Tuning a nanobody against a DUF3006 protein

Our target is a small DUF3006 domain-containing protein from Bacillota. The site is a face of beta strands that mixes hydrophobic and charged side chains, bordered by loops and helical surface.

Here is the target sequence: MRYIVDRQENGQFLLLGENGDRLLLSPDQINGRAHEGAVVDRSEDGVFTVNLEAEHTLRQEAKDTLQRLFQRSKDS

And here is the starting nanobody: QVQLVESGGGLVRTGGSLRLSCAASGSGVSDHPRKWYRQAPGLQREWIATISRLGIVFYASSVEGRFTGSRENEETVYLYLNNLEPEDTAVYYCEVFDMSREVDYWGQGTQVTVSS

The two are predicted to dock like this:
């Protein structure tokens, strides 16, 4: 299960799940150094781990999606 | 104080497209993640998309590939509905979560009706 870190407030991270869930986790509940925009993977055993390579991939995919929407608007 | 306003719903034929918008006003929540839900008559409200502050989007499997979410700015997000089918007929709701108060805010919804 994959989450993205939306923000940190009051010592907690807000995580947005790819299944539509949200979670509030403290830093000690996450393996690795989480930050705003990080990807955090939850294992089958419920362990949350930062995935820096997935973060890069998701940022690139979001950029590409915006460019495609912009291009479709111009072509329509 | 926090207001969410959905718009862009309407009647379209099968295969048609719509763009829904959700505008948020009120301090402290405009840059928070936005979610889209829908509810057909007699069914439970269904999560369909989450749009993060940074514009990253997750989709429910039922709409992935047909719907596209985007963030225009802090206040406004869009949901592009393509290749609509009659089963997409529902009221579409926008939601924001205020993390500091731990409270959800919902818009009033916008009706989408897809005819055969």
């Amino acid at each position: 299960m994959r989450y993205i870190v939306d923000r940190q407030e009051n010592g907690q991270f807000l995580l947005l799940g790819e299944n539509g869930d949200r979670l509030l986790l403290s830093p000690d509940q996450i393996n690795g150094r989480a930050h705003e925009g990080a990807v955090v993977d939850r294992s089958e055993d419920g362990v949350f781990t930062v995935n820096l390579e997935a973060e890069h991939t998701l940022r690139q995919e979001a950029k590409d999606t915006l460019q495609r929407l912009f291009q479709r608007s111009k072509d329509s | 104080q926090v207001q969410l306003v959905e718009s862009g719903g309407g009647l379209v034929r099968t295969g048609g497209s719509l763009r829904l918008s959700c505008a948020a006003s009120g301090s402290g929540v405009s840059d928070h993640p936005r979610k889209w839900y829908r509810q057909a008559p007699g069914l439970q409200r269904e999560w369909i998309a989450t749009i993060s502050r940074l514009g990253i989007v997750f989709y429910a499997s039922s709409v992935e590939g047909r719907f596209t979410g985007s963030r225009e700015n802090e206040e406004t997000v869009y949901l592009y509905l393509n290749n609509l089918e009659p089963e997409d007929t529902a009221v579409y709701y926008c939601e924001v979560f205020d993390m500091s108060r731990e409270v959800d805010y919902w818009g009033q919804g916008t009706q989408v009706t897809v005819s055969s």

Numbering runs sequentially along each chain, with no antibody scheme. Each effect rests on a computed assessment of a modelled interface, so neither structures nor outcomes are measured. Every variant is made by mutating the best nanobody so far, which we call the baseline.

In the presence of Arg53Phe/Phe97Tyr, predicted binding is greatly diminished. In the baseline, Arg53 in CDR2 hydrogen bonds to the target's Asp6 and forms a salt bridge with its Glu36, while Phe97 in CDR3 rests on target Leu14 and Arg22. Phenylalanine cannot supply that charge, but the variant has no reliable pose, so we cannot assign the loss.

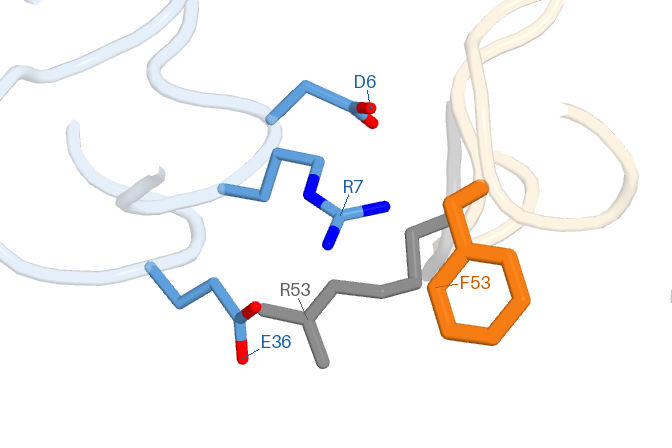
Arg53Phe is shown with Asp6, Arg7 and Glu36; in close-ups the old side chain is gray, the new one orange and the target's residues blue. The close-ups each come from a single predicted structure, whose polar contacts are dashed; the description keeps to bonds found in a majority of the models.

Next comes Pro33Ser/Arg34Lys in CDR1, and predicted binding improves. Pro33 lies against the target's Asp6, Leu14 and Leu16; serine trades that packing for a hydrogen bond to Asp6. Position 34 has no lasting contact either way. A polar partner plausibly suits the aspartate, though the mutations are not separated. Both enter the baseline.

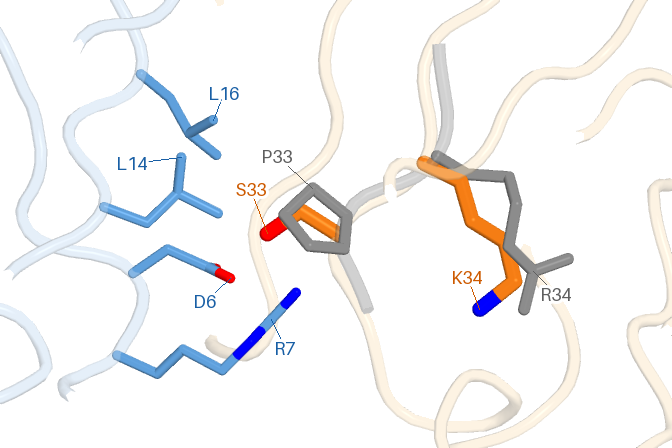
Pro33Ser/Arg34Lys is shown with target Asp6, Arg7, Leu14 and Leu16.

The effect of Thr50Tyr/Met99Arg on modelled binding is a reduction. Met99 in CDR3 spreads across the target's Arg7, Glu9, Gln12, Phe13, Leu14 and Leu24. In the variant the pose shifts, and Arg99 pairs with target Glu36 instead. Tyr50 in CDR2 adds hydrogen bonds to the target backbone, but Ser33 loses its bond. The new contacts apparently fail to repay those surrendered.

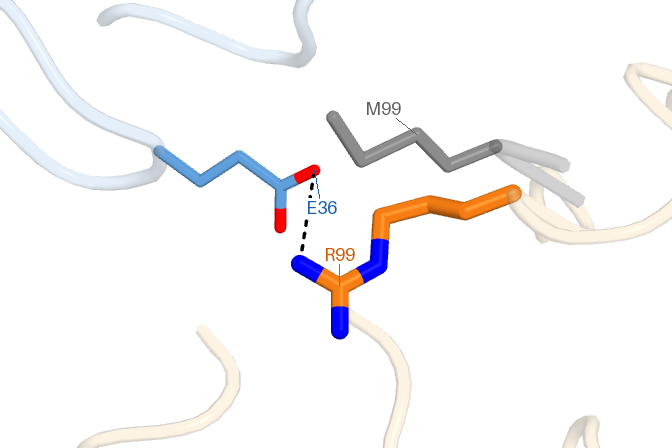
Met99Arg is shown with target Glu36, the old binder laid onto the new pose.

Relative to the baseline, Ser33Ala/Asp104Gly is predicted to bind about the same. Ala33 still hydrogen bonds to target Asp6, using its backbone, while Gly104 in CDR3 gives up a salt bridge to target Arg22. Unless the effects cancel, neither the hydroxyl nor that bridge seems essential. We keep the baseline.

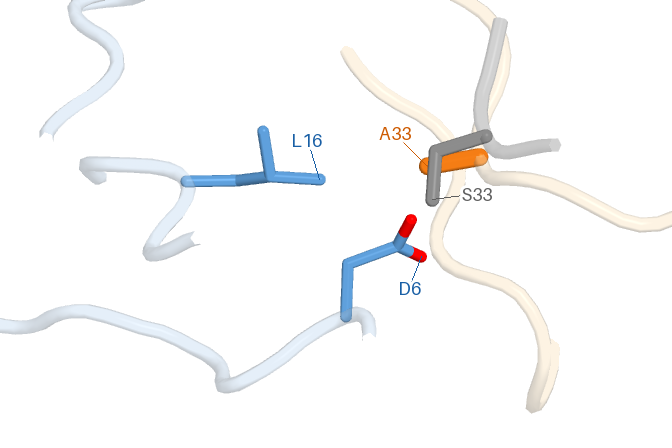
Ser33Ala is shown with target Asp6 and Leu16.

The Arg53Asp/Phe58Asn variant is a far worse binder in the model. It puts a negative charge where arginine meets the target's acidic Asp6 and Glu36, and removes a CDR2 ring from target Ile4, Gly17 and Glu18. Either could be costly, and no dependable pose emerges to tell us more.

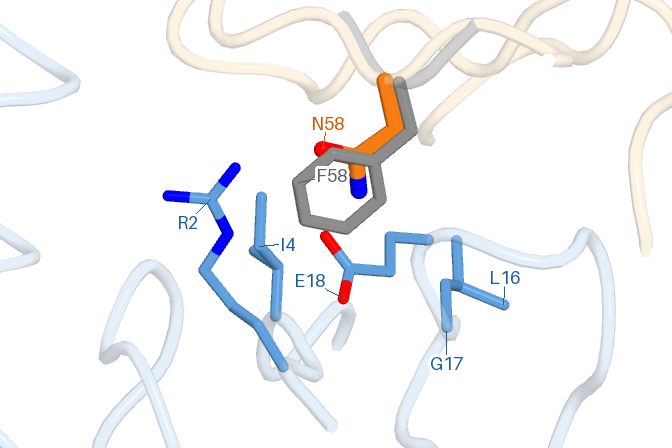
Phe58Asn is shown with target Arg2, Ile4, Leu16, Gly17 and Glu18.

For Arg53His/Met99Glu, the prediction is a loss of affinity. His53 hydrogen bonds to target Asp6, but the bridge to Glu36 is gone. Glu99 pairs with target Arg7, yet sits near the like-charged Glu9 and abandons methionine's contacts with Leu14 and Leu24. A charge seems a poor substitute for that broad coverage, although both mutations may contribute.

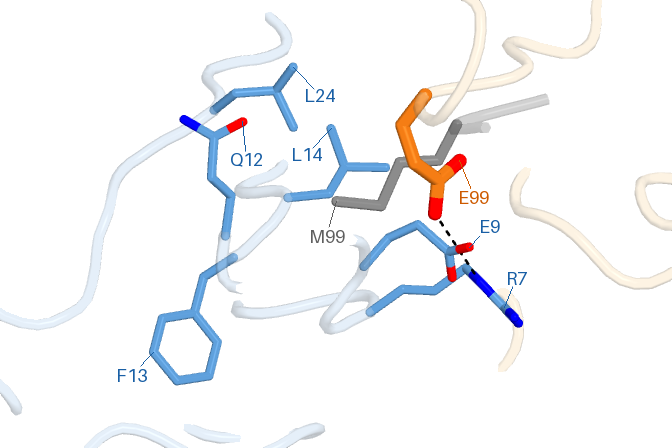
Met99Glu is shown with target Arg7, Glu9, Gln12, Phe13, Leu14 and Leu24.

With Phe58Leu/Asp104Gln, predicted binding is diminished. The new leucine touches the same target residues as the ring, Ile4, Gly17 and Glu18, while Gln104 only grazes target Arg22. Since that salt bridge seemed dispensable earlier, I suspect leucine fills the surface less well than a flat ring.

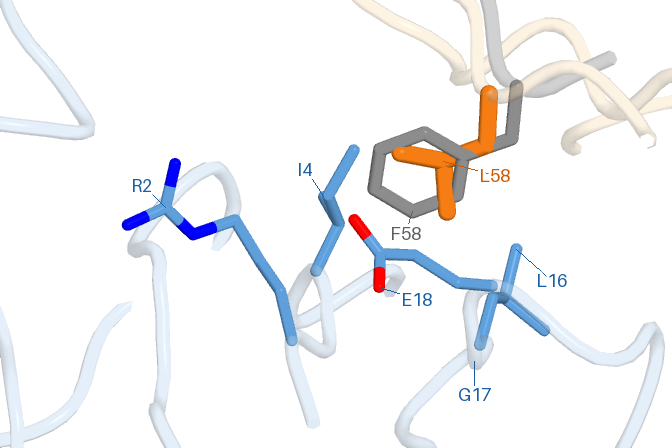
Phe58Leu is shown with target Arg2, Ile4, Leu16, Gly17 and Glu18.

Now take His32Glu/Ser33Pro: modelled binding worsens sharply. In CDR1, Glu32 replaces histidine's hydrogen bond and packing against target Arg7 with a salt bridge. Proline regains its original packing but loses the hydrogen bond to target Asp6. Having neither a hydroxyl nor a backbone NH, it cannot donate one, which may explain part of the drop.

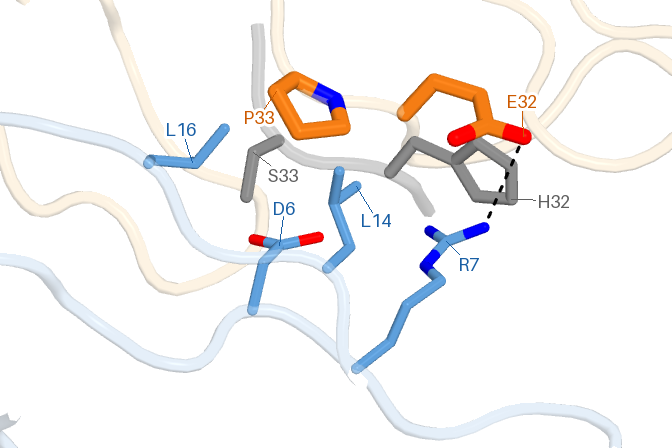
His32Glu/Ser33Pro is shown with target Asp6, Arg7, Leu14 and Leu16.

The predicted effect of His32Gly is an improvement. Glycine gives up histidine's hold on target Arg7 and only brushes the surface, but its neighbours gain. The binder's Asp31 forms a salt bridge with Arg7, and Ser33 adds a backbone hydrogen bond to target Asp6. Removing the side chain probably lets CDR1 settle more closely. This becomes the baseline.

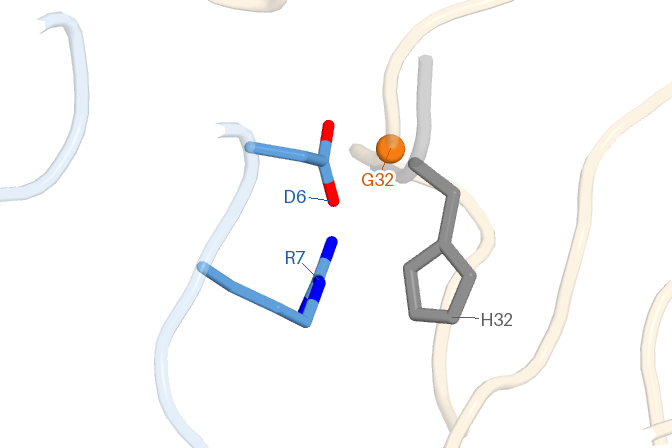
His32Gly is shown with target Asp6 and Arg7.

Against that baseline, Arg53Ser/Asp104Pro is expected to bind far worse. Ser53 hydrogen bonds to target Asp6 but offers no charge to Glu36, and Pro104 drops the bridge to target Arg22. Hydrogen bonds alone seem not to replace arginine, though proline may also strain CDR3.

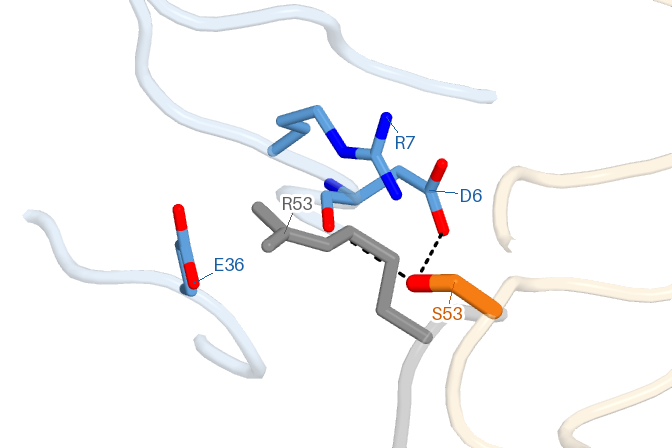
Arg53Ser is shown with target Asp6, Arg7 and Glu36.

The Gly28Ser/Leu54Glu variant is about as good a binder as the baseline in the model. Ser28 in CDR1 just reaches target Arg7. Glu54 in CDR2 lies against target Gly37 and Arg59 as leucine does, without forming a salt bridge. These positions look tolerant, and the baseline stands.

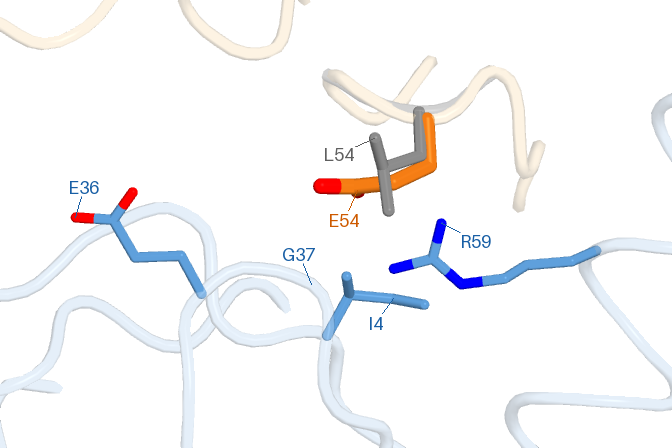
Leu54Glu is shown with target Ile4, Glu36, Gly37 and Arg59.

For Gly32His/Ser100Lys, we see a predicted loss of affinity. Histidine recovers its contacts with target Arg7, and Lys100 in CDR3 leans on target Glu9, which serine hardly reaches, without forming a salt bridge. The result fits the earlier preference for glycine at 32, though lysine may share the cost.

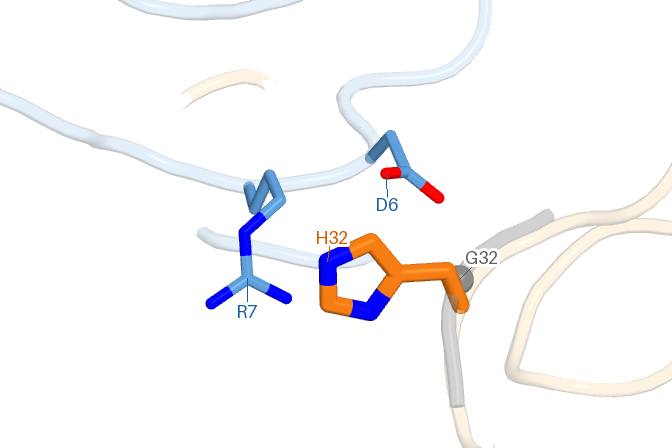
Gly32His is shown with target Asp6 and Arg7.

In the presence of Ser52Met/Ser100Arg, modelled binding is weaker. Ser52 in CDR2 touches target Ile4; methionine extends to Asp6 and Leu16 too, and Arg100 forms a salt bridge with target Glu9. Meanwhile the binder's Ser33 loses its backbone bond to Asp6, and its Thr50 and Arg53 lose packing. Methionine may be crowding its neighbours.

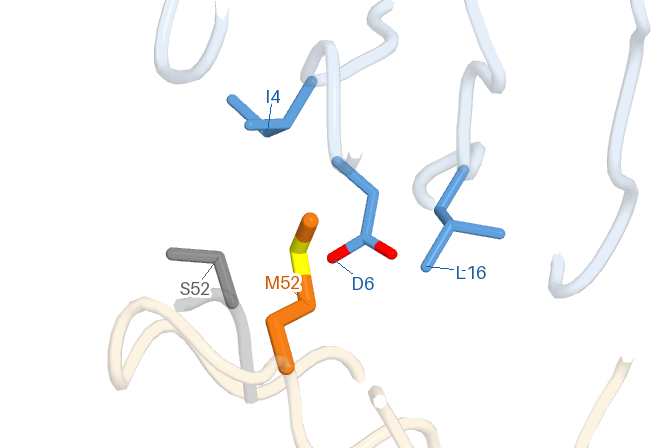
Ser52Met is shown with target Ile4, Asp6 and Leu16.

We turn to Arg53Leu/Ser100Leu, where predicted binding falls steeply. Leu53 touches target Asp6 and Glu36, but without arginine's hydrogen bond or salt bridge. Leu100 lies against target Glu9 and Asn10. Both put hydrocarbon against polar groups, which likely costs those groups water without supplying a partner.

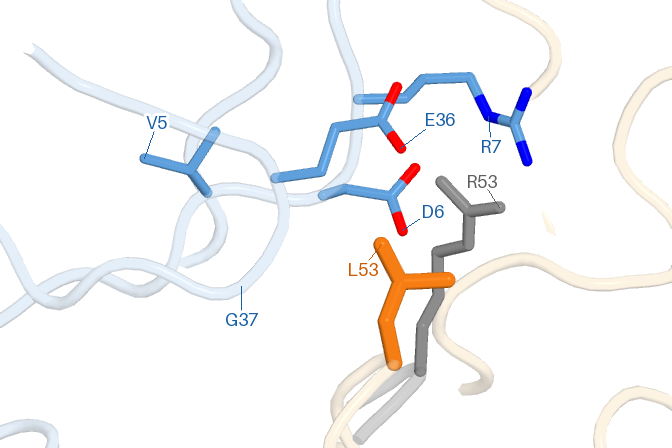
Arg53Leu is shown with target Val5, Asp6, Arg7, Glu36 and Gly37.

The computed effect of Ile56Arg/Tyr59His, both in CDR2, is a reduction in binding. Ile56 sits against the target's Ile4, Leu58 and Arg59; arginine keeps the first two and loses the third. The binder's position 59 only skims target Glu18 either way. A positive charge probably suits this hydrophobic patch poorly, especially with a target arginine nearby.

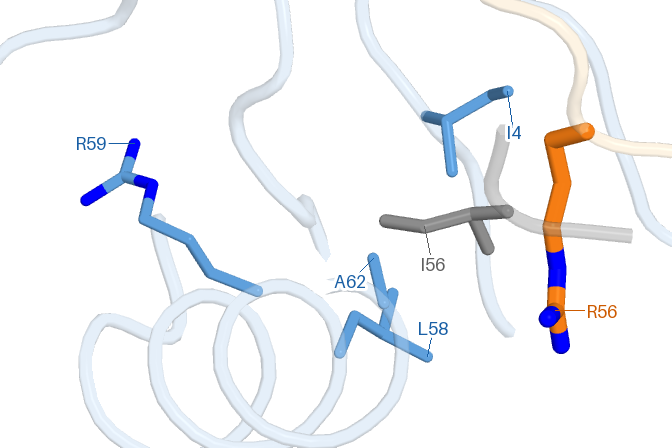
Ile56Arg is shown with target Ile4, Leu58, Arg59 and Ala62.

Relative to the baseline, Ser52Gly/Phe97Tyr is predicted to bind better. Gly52 has little contact with target Ile4, and Tyr97 keeps the ring against target Leu14 and Arg22. Elsewhere, the binder's Arg53, Ile56 and Ser70 gain packing against target Glu36, Glu55 and Leu66, respectively. Glycine may let CDR2 sit closer, but neither mutation is tested alone. Both join the baseline, and tyrosine's tolerance here points to Arg53Phe as the likelier problem in our first variant.

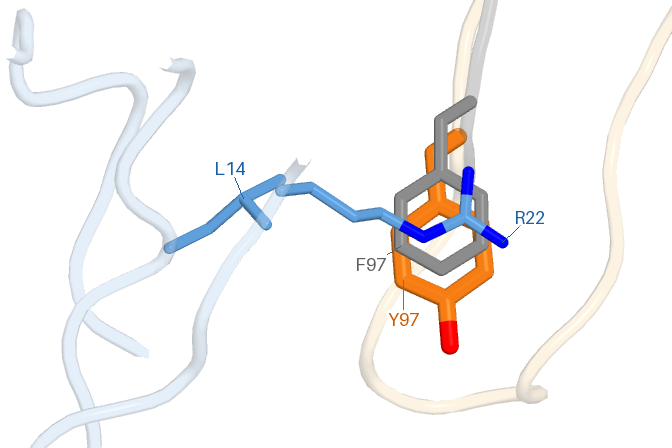
Phe97Tyr is shown with target Leu14 and Arg22.

The Phe58Trp variant is a far worse binder in the model. Tryptophan gains packing and a hydrogen bond at target Leu16, but loses phenylalanine's contacts with Arg2 and Tyr3. The binder's Arg53 and Ile56 also lose their newly gained packing. The larger ring seems to disturb the seating of CDR2, and we keep phenylalanine.

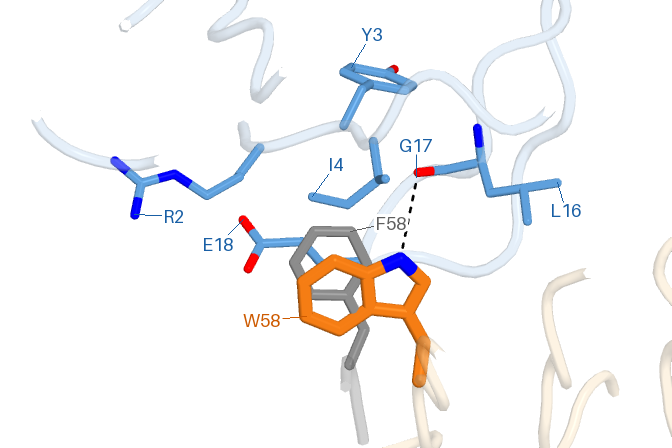
Phe58Trp is shown with target Arg2, Tyr3, Ile4, Leu16, Gly17 and Glu18.

The best design overall therefore carries His32Gly/Pro33Ser/Arg34Lys/Ser52Gly/Phe97Tyr. It is predicted to bind far better than the start, with a confidently modelled interface.

Here is its sequence: QVQLVESGGGLVRTGGSLRLSCAASGSGVSDGSKKWYRQAPGLQREWIATIGRLGIVFYASSVEGRFTGSRENEETVYLYLNNLEPEDTAVYYCEVYDMSREVDYWGQGTQVTVSS

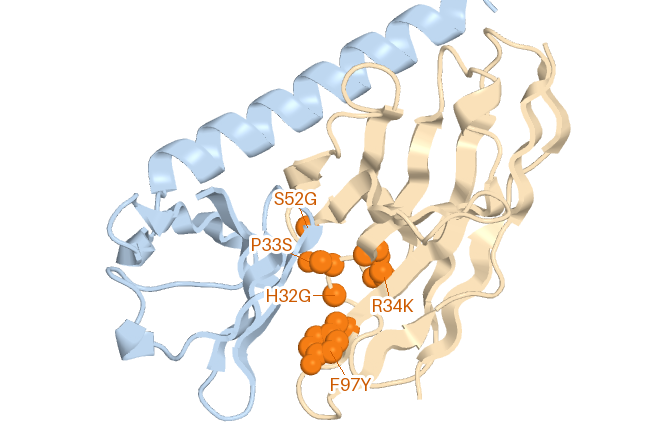
The whole final complex is shown with the target pale blue, the binder pale orange and the side chains that differ from the start as orange spheres.

So what does this target want? The predictions favor polar partners around its Asp6, Arg7 and Glu36. On the binder, that means arginine at 53 to engage Asp6 and Glu36, a small residue at 33 that can hydrogen bond to Asp6, and aspartate at 31 facing Arg7. Every variant replacing Arg53 loses ground, although each carries a second mutation.

Over the target's hydrophobic patches, the predictions favor well-fitted side chains: Ile56 and Phe58 around target Ile4, an aromatic ring at 97 on target Leu14 and Arg22, and Met99 reaching target Leu14 and Leu24. They also favor glycine at binder position 32 and, less certainly, at 52, where leaving room seems to help neighbouring residues make contact. Binder positions 28, 54 and 104 appear more forgiving.

Avoid tryptophan at binder position 58 and, on the evidence of paired mutations, smaller residues there, proline at 33, charges at 56 or 99, and bulk at 50, 52 or 100. In these predictions, an added hydrogen bond or salt bridge is a poor bargain when it disturbs the contacts around it.